A nanobody against a LysR family regulator of Pseudomonas aeruginosa

The surface that the nanobody covered on this LysR family transcriptional regulator was formed by helices and their adjoining loops. It mixed hydrocarbon side chains, charged groups and exposed backbone. Every structure and binding outcome described here was computed, and none came from measurement.

Target sequence: MKTLGFSDDFDLYISVALTGSFSETGRVFEMPASSVMRRINNLEEKLETRLINRSTKKLVLTETGALFLKHARKISENINQARNEIKEHTSSAVGINLANK

Starting nanobody: EVQLVESGGGLVQPGGSLRLSCAASGGTSSDDSMGWFRQAPGKEREFVAAIILKSTITAYADSVKGRFTISADNSKNTAYLQMNSLKPEDTAVYYCAKRDVLSDFDWGQGTLVTVSS

Structure prediction before any mutation:
């Protein structure tokens, strides 16, 4: 089985969708806008479709891009939830008993 | 047709806190995002924070991480920006923004935040 190798780019893609800008996403991730654009281009190549319309004035998603965003956000939420549950378990799982039950 | 009503700006001393709110009217979809951009005099508008309205997914500019927290009340179609540990460089007009990801942002009128002693 092959993986597409794009899990690192989910949060990058979500940020482009939220900010509407490669430059602003670059500031969020502390990388150049050109690097953001290159990673998004690579993601589109792996998926064999355009996710973002690149007009001269603005960035908006394609219909496929909006569908991908729905899935990407759910995956990111699940990863964050898993990380939070691990942290809670590691730091004091036995001692934190939610006091009221 | 989307209208955004911002509130909560003002003058505050360094180290202080403010809470901005932005209520959206008009149509919404489940994947709309809301957030804030800010523009200081003579500077380009810059991203501050955003949230997907029916999600826990947020994004923050590096300059505000750990100090600002964005949240949403979906029943009121309202986003909030809690701004703590404010610094003089946070002085700007803060614009609420909302977008359907298939279209560009709708913008509020802006609210001034001044951080000064």
């Amino acid at each position: 089985m092959k993986t597409l190798g794009f899990s690192d780019d989910f949060d990058l893609y979500i940020s482009v969708a939220l900010t509407g800008s490669f430059s602003e996403t670059g500031r969020v991730f502390e990388m150049p806008a050109s690097s953001v654009m290159r990673r998004i281009n690579n993601l589109e190549e792996k998926l064999e479709t355009r996710l973002i319309n690149r007009s001269t004035k603005k960035l908006v998603l394609t219909e496929t891009g909006a569908l991908f965003l729905k899935h990407a956000r759910k995956i990111s939420e699940n990863i964050n939830q898993a990380r939070n549950e691990i942290k809670e378990h590691t730091s004091s799982a036995v001692g934190i008993n939610l006091a009221n039950k | 047709e989307v209208q955004l009503v911002e509130s909560g700006g003002g003058l505050v001393q360094p180290g202080g806190s403010l809470r901005l709110s932005c209520a959206a009217s008009g149509g919404t979809s489940s994947d709309d995002s809301m957030g804030w951009f800010r523009q200081a005099p003579g500077k380009e508008r810059e991203f501050v924070a955003a949230i997907i309205l029916k999600s826990t997914i947020t994004a923050y500019a590096d300059s505000v991480k750990g100090r600002f927290t964005i949240s949403a009340d979906n029943s009121k179609n309202t986003a909030y920006l809690q701004m703590n540990s404010l610094k003089p460089e946070d002085t700007a007009v803060y614009y609420c923004a909302k977008r359907d990801v298939l279209s560009d942002f709708d913008w509020g009128q802006g609210t001034l935040v001044t951080v000064s002693s």

Residues were numbered sequentially along each chain, without an antibody scheme. Each round altered the binder and compared it with the parent, the best design up to that point.

1. Glutamate was put in place of Ser30 in CDR1, which grazed target Arg73, and proline in place of Val101 in CDR3, which lay against target Leu61, Ala66 and Leu69. With these substitutions, the binder was predicted to bind far better, and it became the parent. Glu30 formed a salt bridge with Arg73. Pro101 gave up Ala66 but kept the leucines and a backbone hydrogen bond to Leu61, while binder Asp104 gained a salt bridge to target Lys58. Charge pairing and a stiffer loop may both have helped.

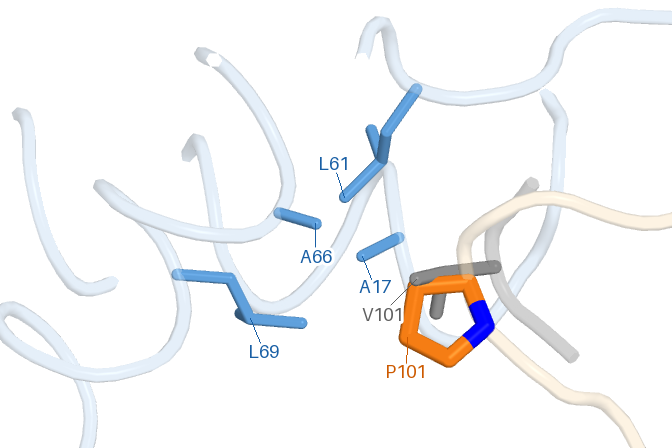
Proline in place of Val101 near target Leu61, Ala66 and Leu69, with the old side chain gray, the new one orange and target residues blue. The close-ups each come from a single predicted structure, whose polar contacts are dashed; the description keeps to bonds found in a majority of the models.

2. Phenylalanine was put in place of Arg99 in CDR3, which hydrogen-bonded to the backbone of target Ala17 and Leu59. The swap gave a far weaker binder in the model. No reliable pose emerged, probably because a phenyl ring cannot donate hydrogen bonds to backbone carbonyls.

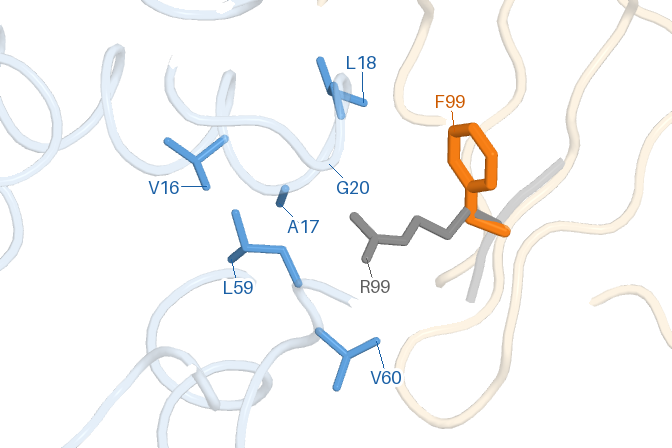
Phenylalanine in place of Arg99, overlaid on the parent's pose near target Ala17 and Leu59.

3. Phenylalanine went in place of Ile57 in CDR2, which rested on target Arg73, Ser76 and Glu77, and glutamate in place of Asp104, the partner of target Lys58. When the binder carried both, its predicted affinity fell. Phe57 kept Ser76 but traded its other partners for Asp11, Ile14 and Leu18, and Glu104 touched Lys58 without a salt bridge. Either larger side chain may have fitted less well.

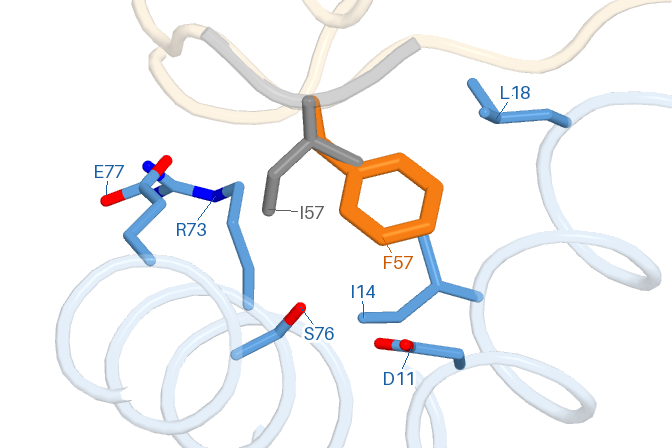
Phenylalanine in place of Ile57 among target Asp11, Ile14, Leu18, Arg73, Ser76 and Glu77.

4. Glycine went in place of Ala59, at the edge of target Leu18, and isoleucine in place of Leu102, which lay on target Glu63 and Ala66. The computed verdict was a large loss in affinity. The complex could not be placed with confidence, leaving added flexibility and altered branching as possible causes.

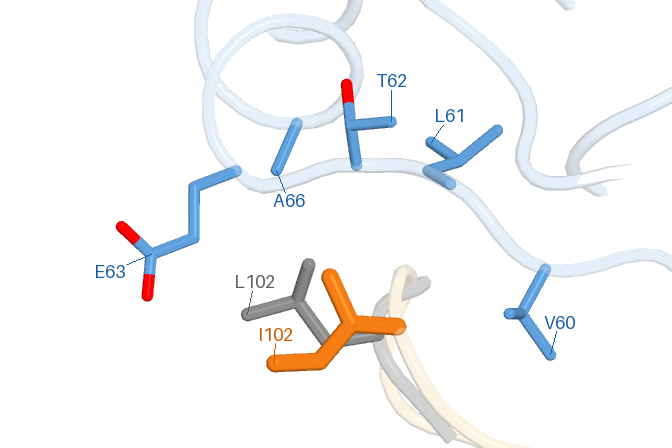
Isoleucine in place of Leu102 near target Glu63 and Ala66.

5. Glycine was put in place of Asp104, which packed and paired with target Lys58. Modeling suggested that the binder lost affinity. Gly104 merely brushed target Val60, so the missing contact with the lysine was the likely cost.

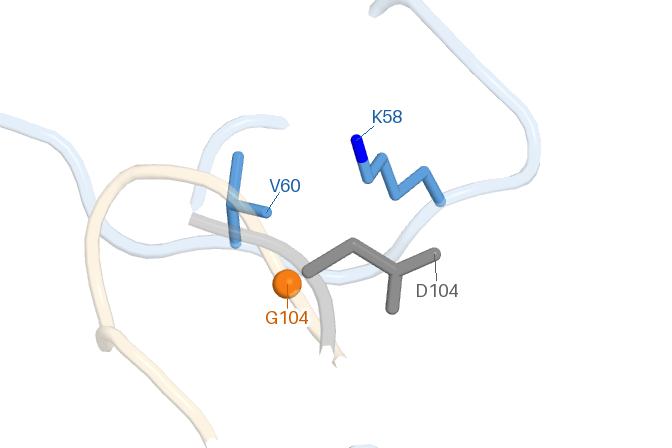
Glycine in place of Asp104 near target Lys58 and Val60.

6. Leucine was put in place of Asp31 in CDR1, which formed a salt bridge with target Arg73. With this substitution, the binder was expected to bind better, and it became the parent. Leu31 settled against target Ala66, Leu69 and Lys70, while binder Glu30 shifted its packing from Arg73 to Lys70. Covering hydrocarbon was apparently worth more than another charge pair with an arginine that Glu30 already served.

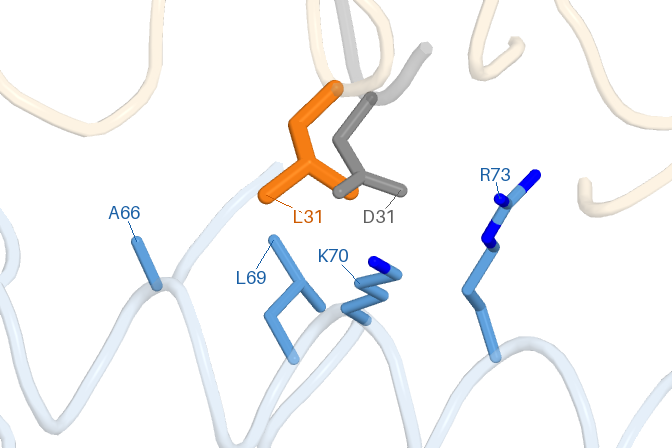
Leucine in place of Asp31 among target Ala66, Leu69, Lys70 and Arg73.

7. Glycine went in place of Pro101, on target Leu61 and Leu69, and isoleucine in place of Asp104, against target Lys58. The exchange left a much weaker predicted binder. No dependable pose was found; CDR3 had lost both a rigid ring and a negative charge, and either could have mattered.

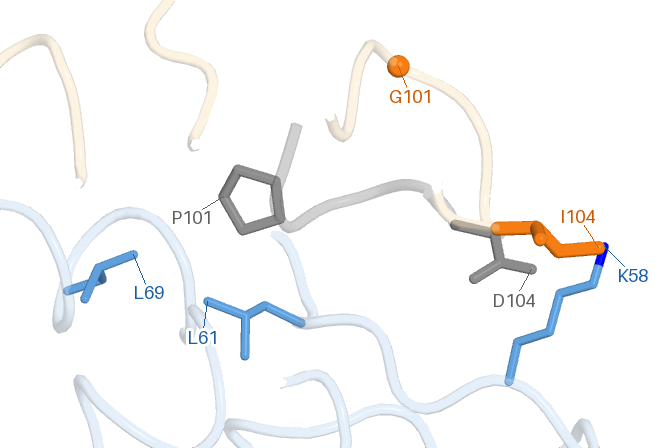
Glycine in place of Pro101 and isoleucine in place of Asp104, overlaid on the parent's pose near target Lys58, Leu61 and Leu69.

8. In CDR2, phenylalanine went in place of Ile52, which touched target Leu18 and Arg73, and alanine in place of Thr58, which skimmed Leu18. With both on the binder, computed affinity rose, and the pair was carried forward. Phe52 kept those contacts and also reached target Ile14 and Leu69, while binder Glu30 gained a backbone hydrogen bond with Arg73. Ala58 remained marginal. The ring plausibly filled a hydrophobic patch more completely, though neither substitution was tested alone.

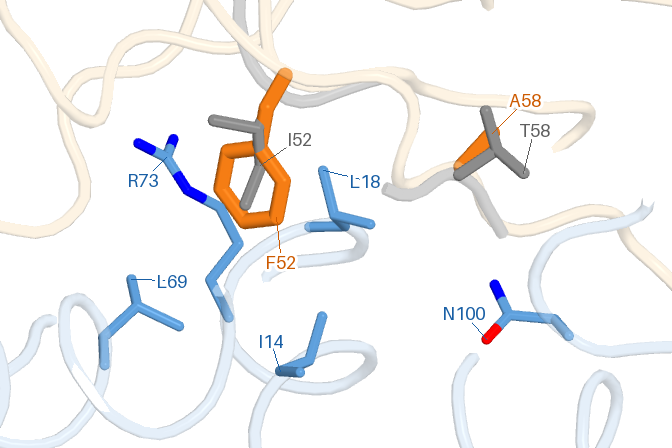
Phenylalanine in place of Ile52 and alanine in place of Thr58, with target Ile14, Leu18, Leu69 and Arg73.

9. Valine was put in place of Thr56, which only just met target Glu77. The prediction was no real difference, and the parent was kept. Valine, similar in shape, was equally peripheral, suggesting that the hydroxyl had contributed little.

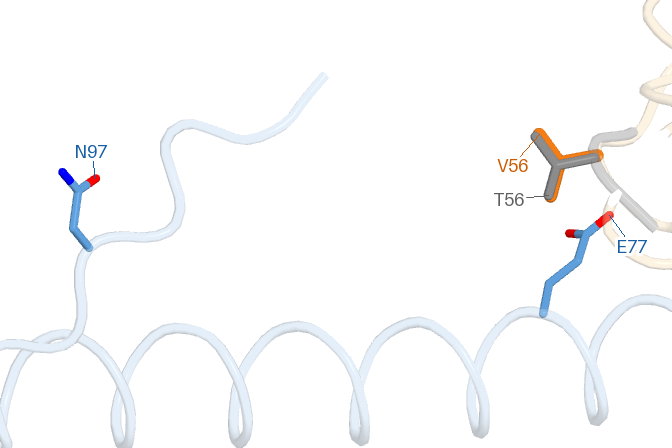
Valine in place of Thr56 near target Glu77.

10. Aspartate went in place of Ser33, on the fringe of target Leu18, and tryptophan in place of Ser55, which touched target Arg73 and hydrogen-bonded to Glu77. Modeling indicated that the binder lost much of its affinity. The pose was uncertain; a charge beside leucine or a bulky ring replacing the hydroxyl could have been responsible.

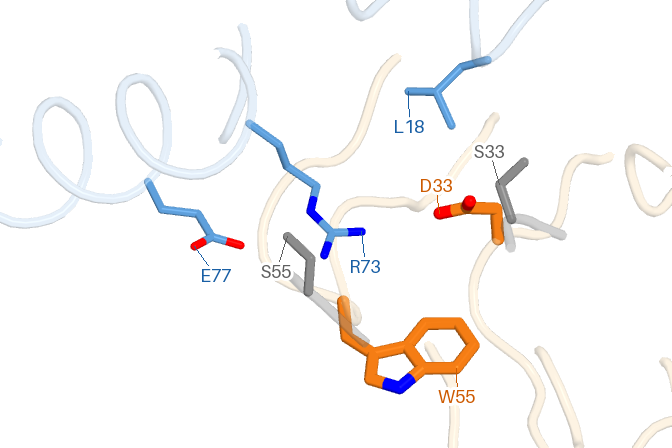
Aspartate in place of Ser33 and tryptophan in place of Ser55, overlaid on the parent's pose near target Leu18, Arg73 and Glu77.

11. Valine was put in place of Ala50 in CDR2, which sat against target Leu18. With this substitution, the binder was predicted to bind far worse. No trustworthy complex resulted, suggesting that the space held a methyl group but not a branched side chain.

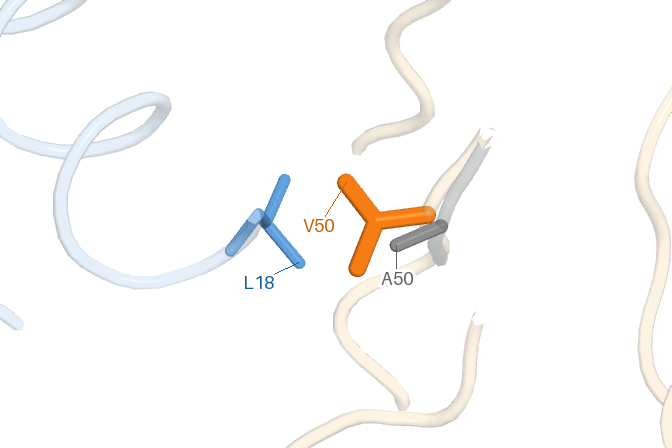
Valine in place of Ala50, overlaid on the parent's pose beside target Leu18.

12. Isoleucine went in place of Pro101, on target Leu61 and Leu69, and methionine in place of Ser103, which grazed target Val60. The swaps produced a far weaker binder in the model. Yet Ile101 kept the proline's contacts, including the backbone bond, and added target Ala17, while Met103 stayed peripheral. Binder Leu102 lost target Ala66, but the contacts hardly explained so large a drop.

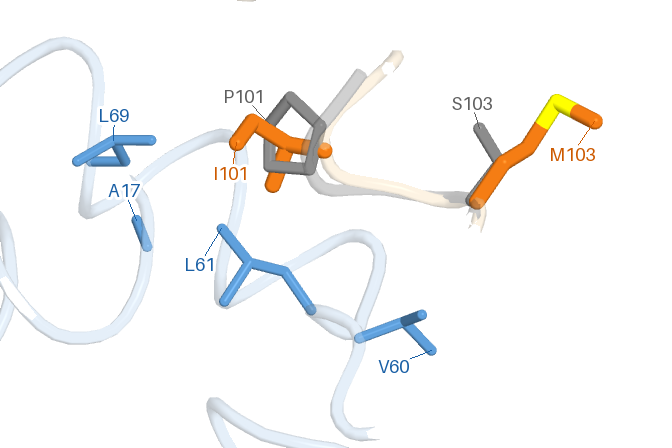
Isoleucine in place of Pro101 and methionine in place of Ser103, near target Ala17, Val60, Leu61 and Leu69.

13. Glutamine was put in place of Ile57, which lay along target Arg73, Ser76 and Glu77. When the binder carried it, expected affinity fell. Gln57 hydrogen-bonded to Arg73 but left Ser76. Binder Glu30 moved its salt bridge from Arg73 to Lys70, and binder Ser55 lost its hold on Arg73 and Glu77. The new bond seemed not to repay the disturbance to its neighbors.

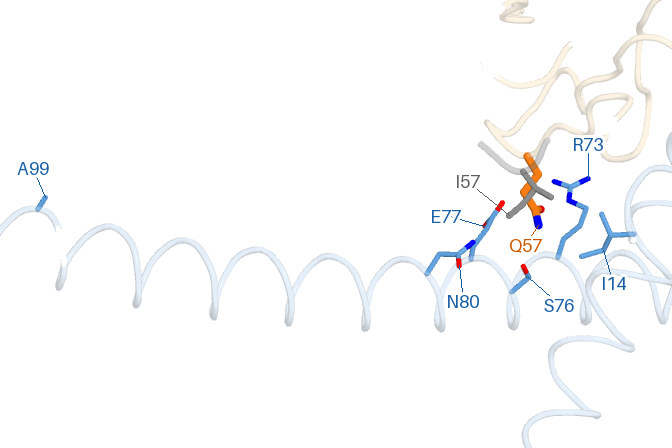
Glutamine in place of Ile57 near target Arg73, Ser76 and Glu77.

14. Glutamine went in place of Glu30, which held target Arg73 by a salt bridge and a backbone hydrogen bond, and proline in place of Ser103, at the edge of target Val60. The computed result was a steep loss in affinity. No credible pose remained, whether through the missing charge or a constrained CDR3 backbone.

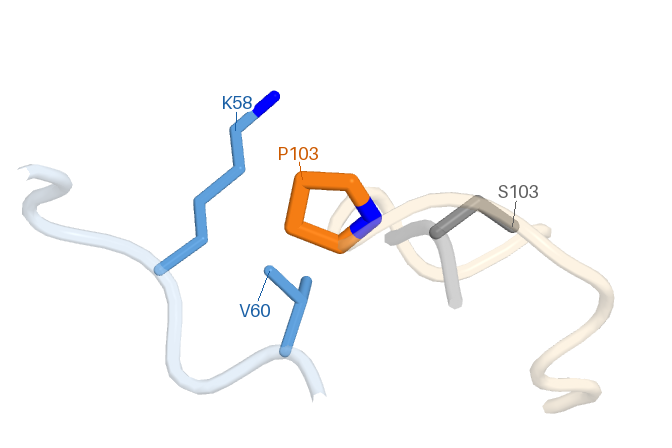
Proline in place of Ser103, overlaid on the parent's pose near target Lys58 and Val60.

15. Aspartate went in place of Ser33 and valine in place of Ala58, both in faint contact with target Leu18. Modeling suggested that the binder lost affinity heavily. As in round 10, the pose was unresolved. The shared aspartate was the natural suspect, since charge is costly to bury, but it was never tried alone.

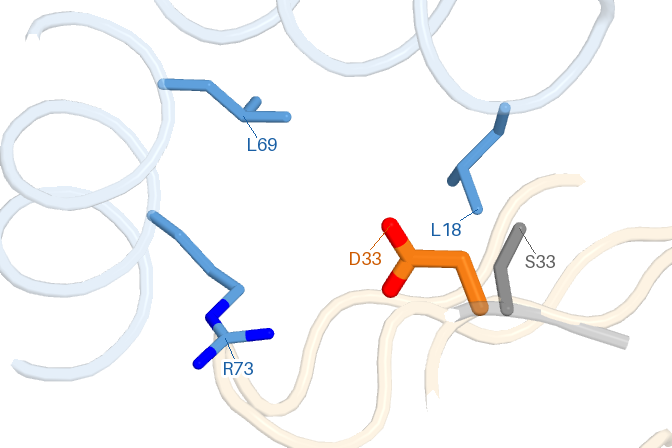
Aspartate in place of Ser33, overlaid on the parent's pose near target Leu18, Leu69 and Arg73.

16. Isoleucine went in place of Arg99, bonded to the backbone of target Ala17 and Leu59, and leucine in place of Pro101, on target Leu61 and Leu69. With these substitutions, predicted binding was far worse. The model gave no firm placement. Judging from round 2, losing the arginine may have sufficed.

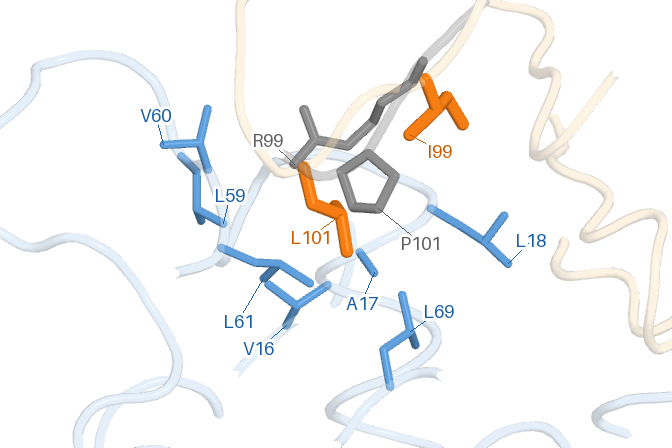
Isoleucine in place of Arg99 and leucine in place of Pro101, overlaid on the parent's pose near target Ala17, Leu59, Leu61 and Leu69.

17. Glutamine was put in place of Phe52, which spanned target Ile14, Leu18, Leu69 and Arg73. The swap yielded a much weaker predicted binder. Gln52 touched only Arg73, and the hydrogen bonds from binder Glu30 to Arg73 and from binder Lys65 to target Val28 disappeared. This supported the view that position 52 needed to cover the hydrophobic patch.

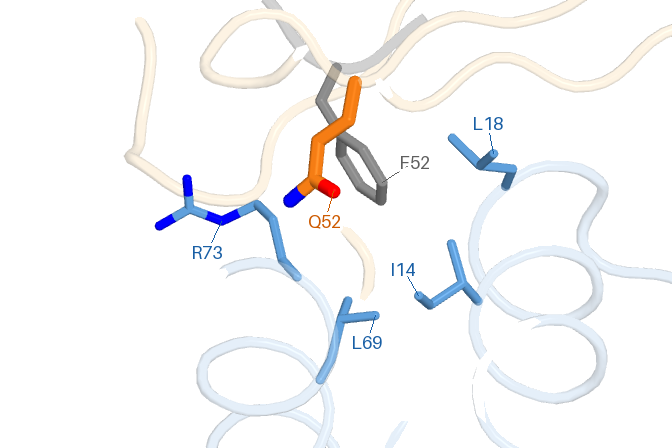
Glutamine in place of Phe52 near target Ile14, Leu18, Leu69 and Arg73.

18. Lysine went in place of Arg99, bonded to target Ala17 and Leu59, and tyrosine in place of Phe105, which rested on target Thr19 and Gly20. With both present, modeled affinity fell. Lys99 held only the Leu59 backbone, and Tyr105 traded its packing for hydrogen bonds to the backbone of target Leu18 and Thr19. Binder framework residues Phe47 and Lys65 lost hydrogen bonds to target Glu24 and Val28, respectively. Lysine perhaps could not bridge carbonyls as arginine's broad tip did, though the tyrosine may have shared the blame.

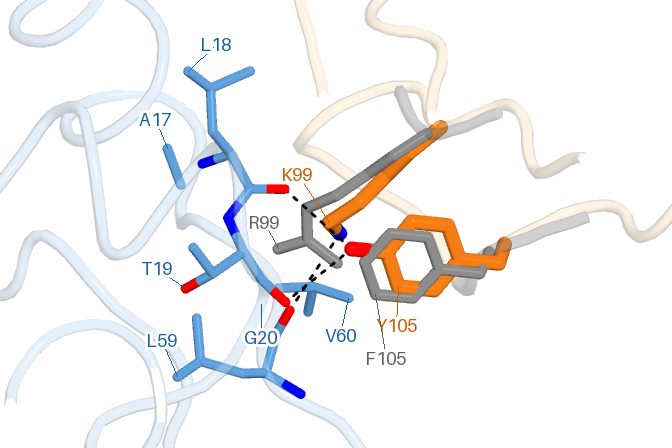
Lysine in place of Arg99 and tyrosine in place of Phe105, near target Ala17, Leu18, Thr19, Gly20 and Leu59.

19. Tyrosine went in place of Ser55, which met target Arg73 and Glu77, and glutamine in place of Phe105, on target Thr19 and Gly20. The forecast was a large loss in affinity. No convincing pose formed; crowding at position 55 and lost packing at 105 were both plausible causes.

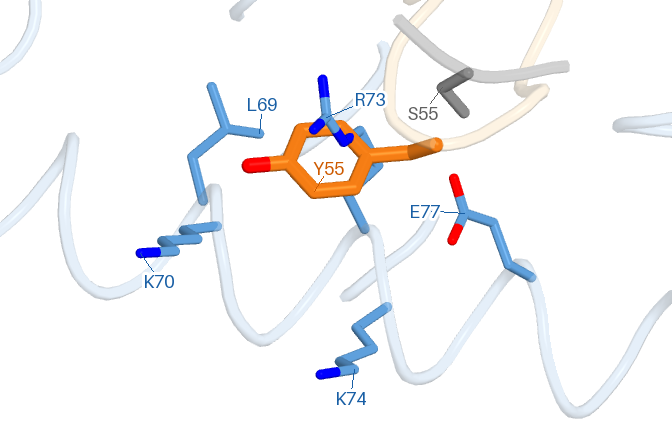
Tyrosine in place of Ser55, overlaid on the parent's pose near target Arg73 and Glu77.

The best design overall came from round 8 and carried Glu30, Leu31, Phe52, Ala58 and Pro101. It had a confidently modeled interface and was predicted to bind far better than the starting nanobody.

Final nanobody: EVQLVESGGGLVQPGGSLRLSCAASGGTSELDSMGWFRQAPGKEREFVAAIFLKSTIAAYADSVKGRFTISADNSKNTAYLQMNSLKPEDTAVYYCAKRDPLSDFDWGQGTLVTVSS

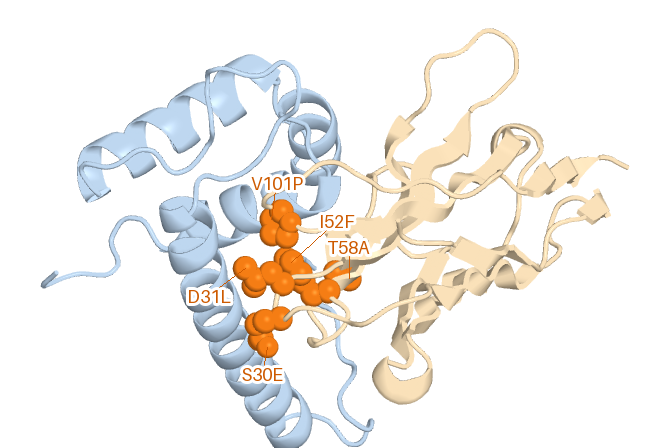
The whole final complex, with the target pale blue, the binder pale orange and side chains that differ from the start as orange spheres.

The predictions favored a binder that covered the target's hydrocarbon: phenylalanine at 52 over Ile14, Leu18 and Leu69, leucine at 31 over Ala66, Leu69 and Lys70, and a small alanine at 50 against Leu18. Around this center they favored arginine at 99 for the backbone of Ala17 and Leu59, aspartate at 104 for Lys58, and isoleucine at 57 along Arg73, Ser76 and Glu77. Glutamate at 30 for Arg73, proline at 101 for Leu61, serine at 55 for Glu77, and the packing of binder Leu102 and Phe105 were supported only by paired substitutions. Binder Phe47 lay on target Thr19, Glu24 and Val28 but was never varied.

The predictions disfavored replacing binder Arg99, removing the Asp104 side chain, enlarging Ala50, and putting glutamine at 52 or 57. Less certainly, they also disfavored aspartate at 33 and large aromatic rings at 55.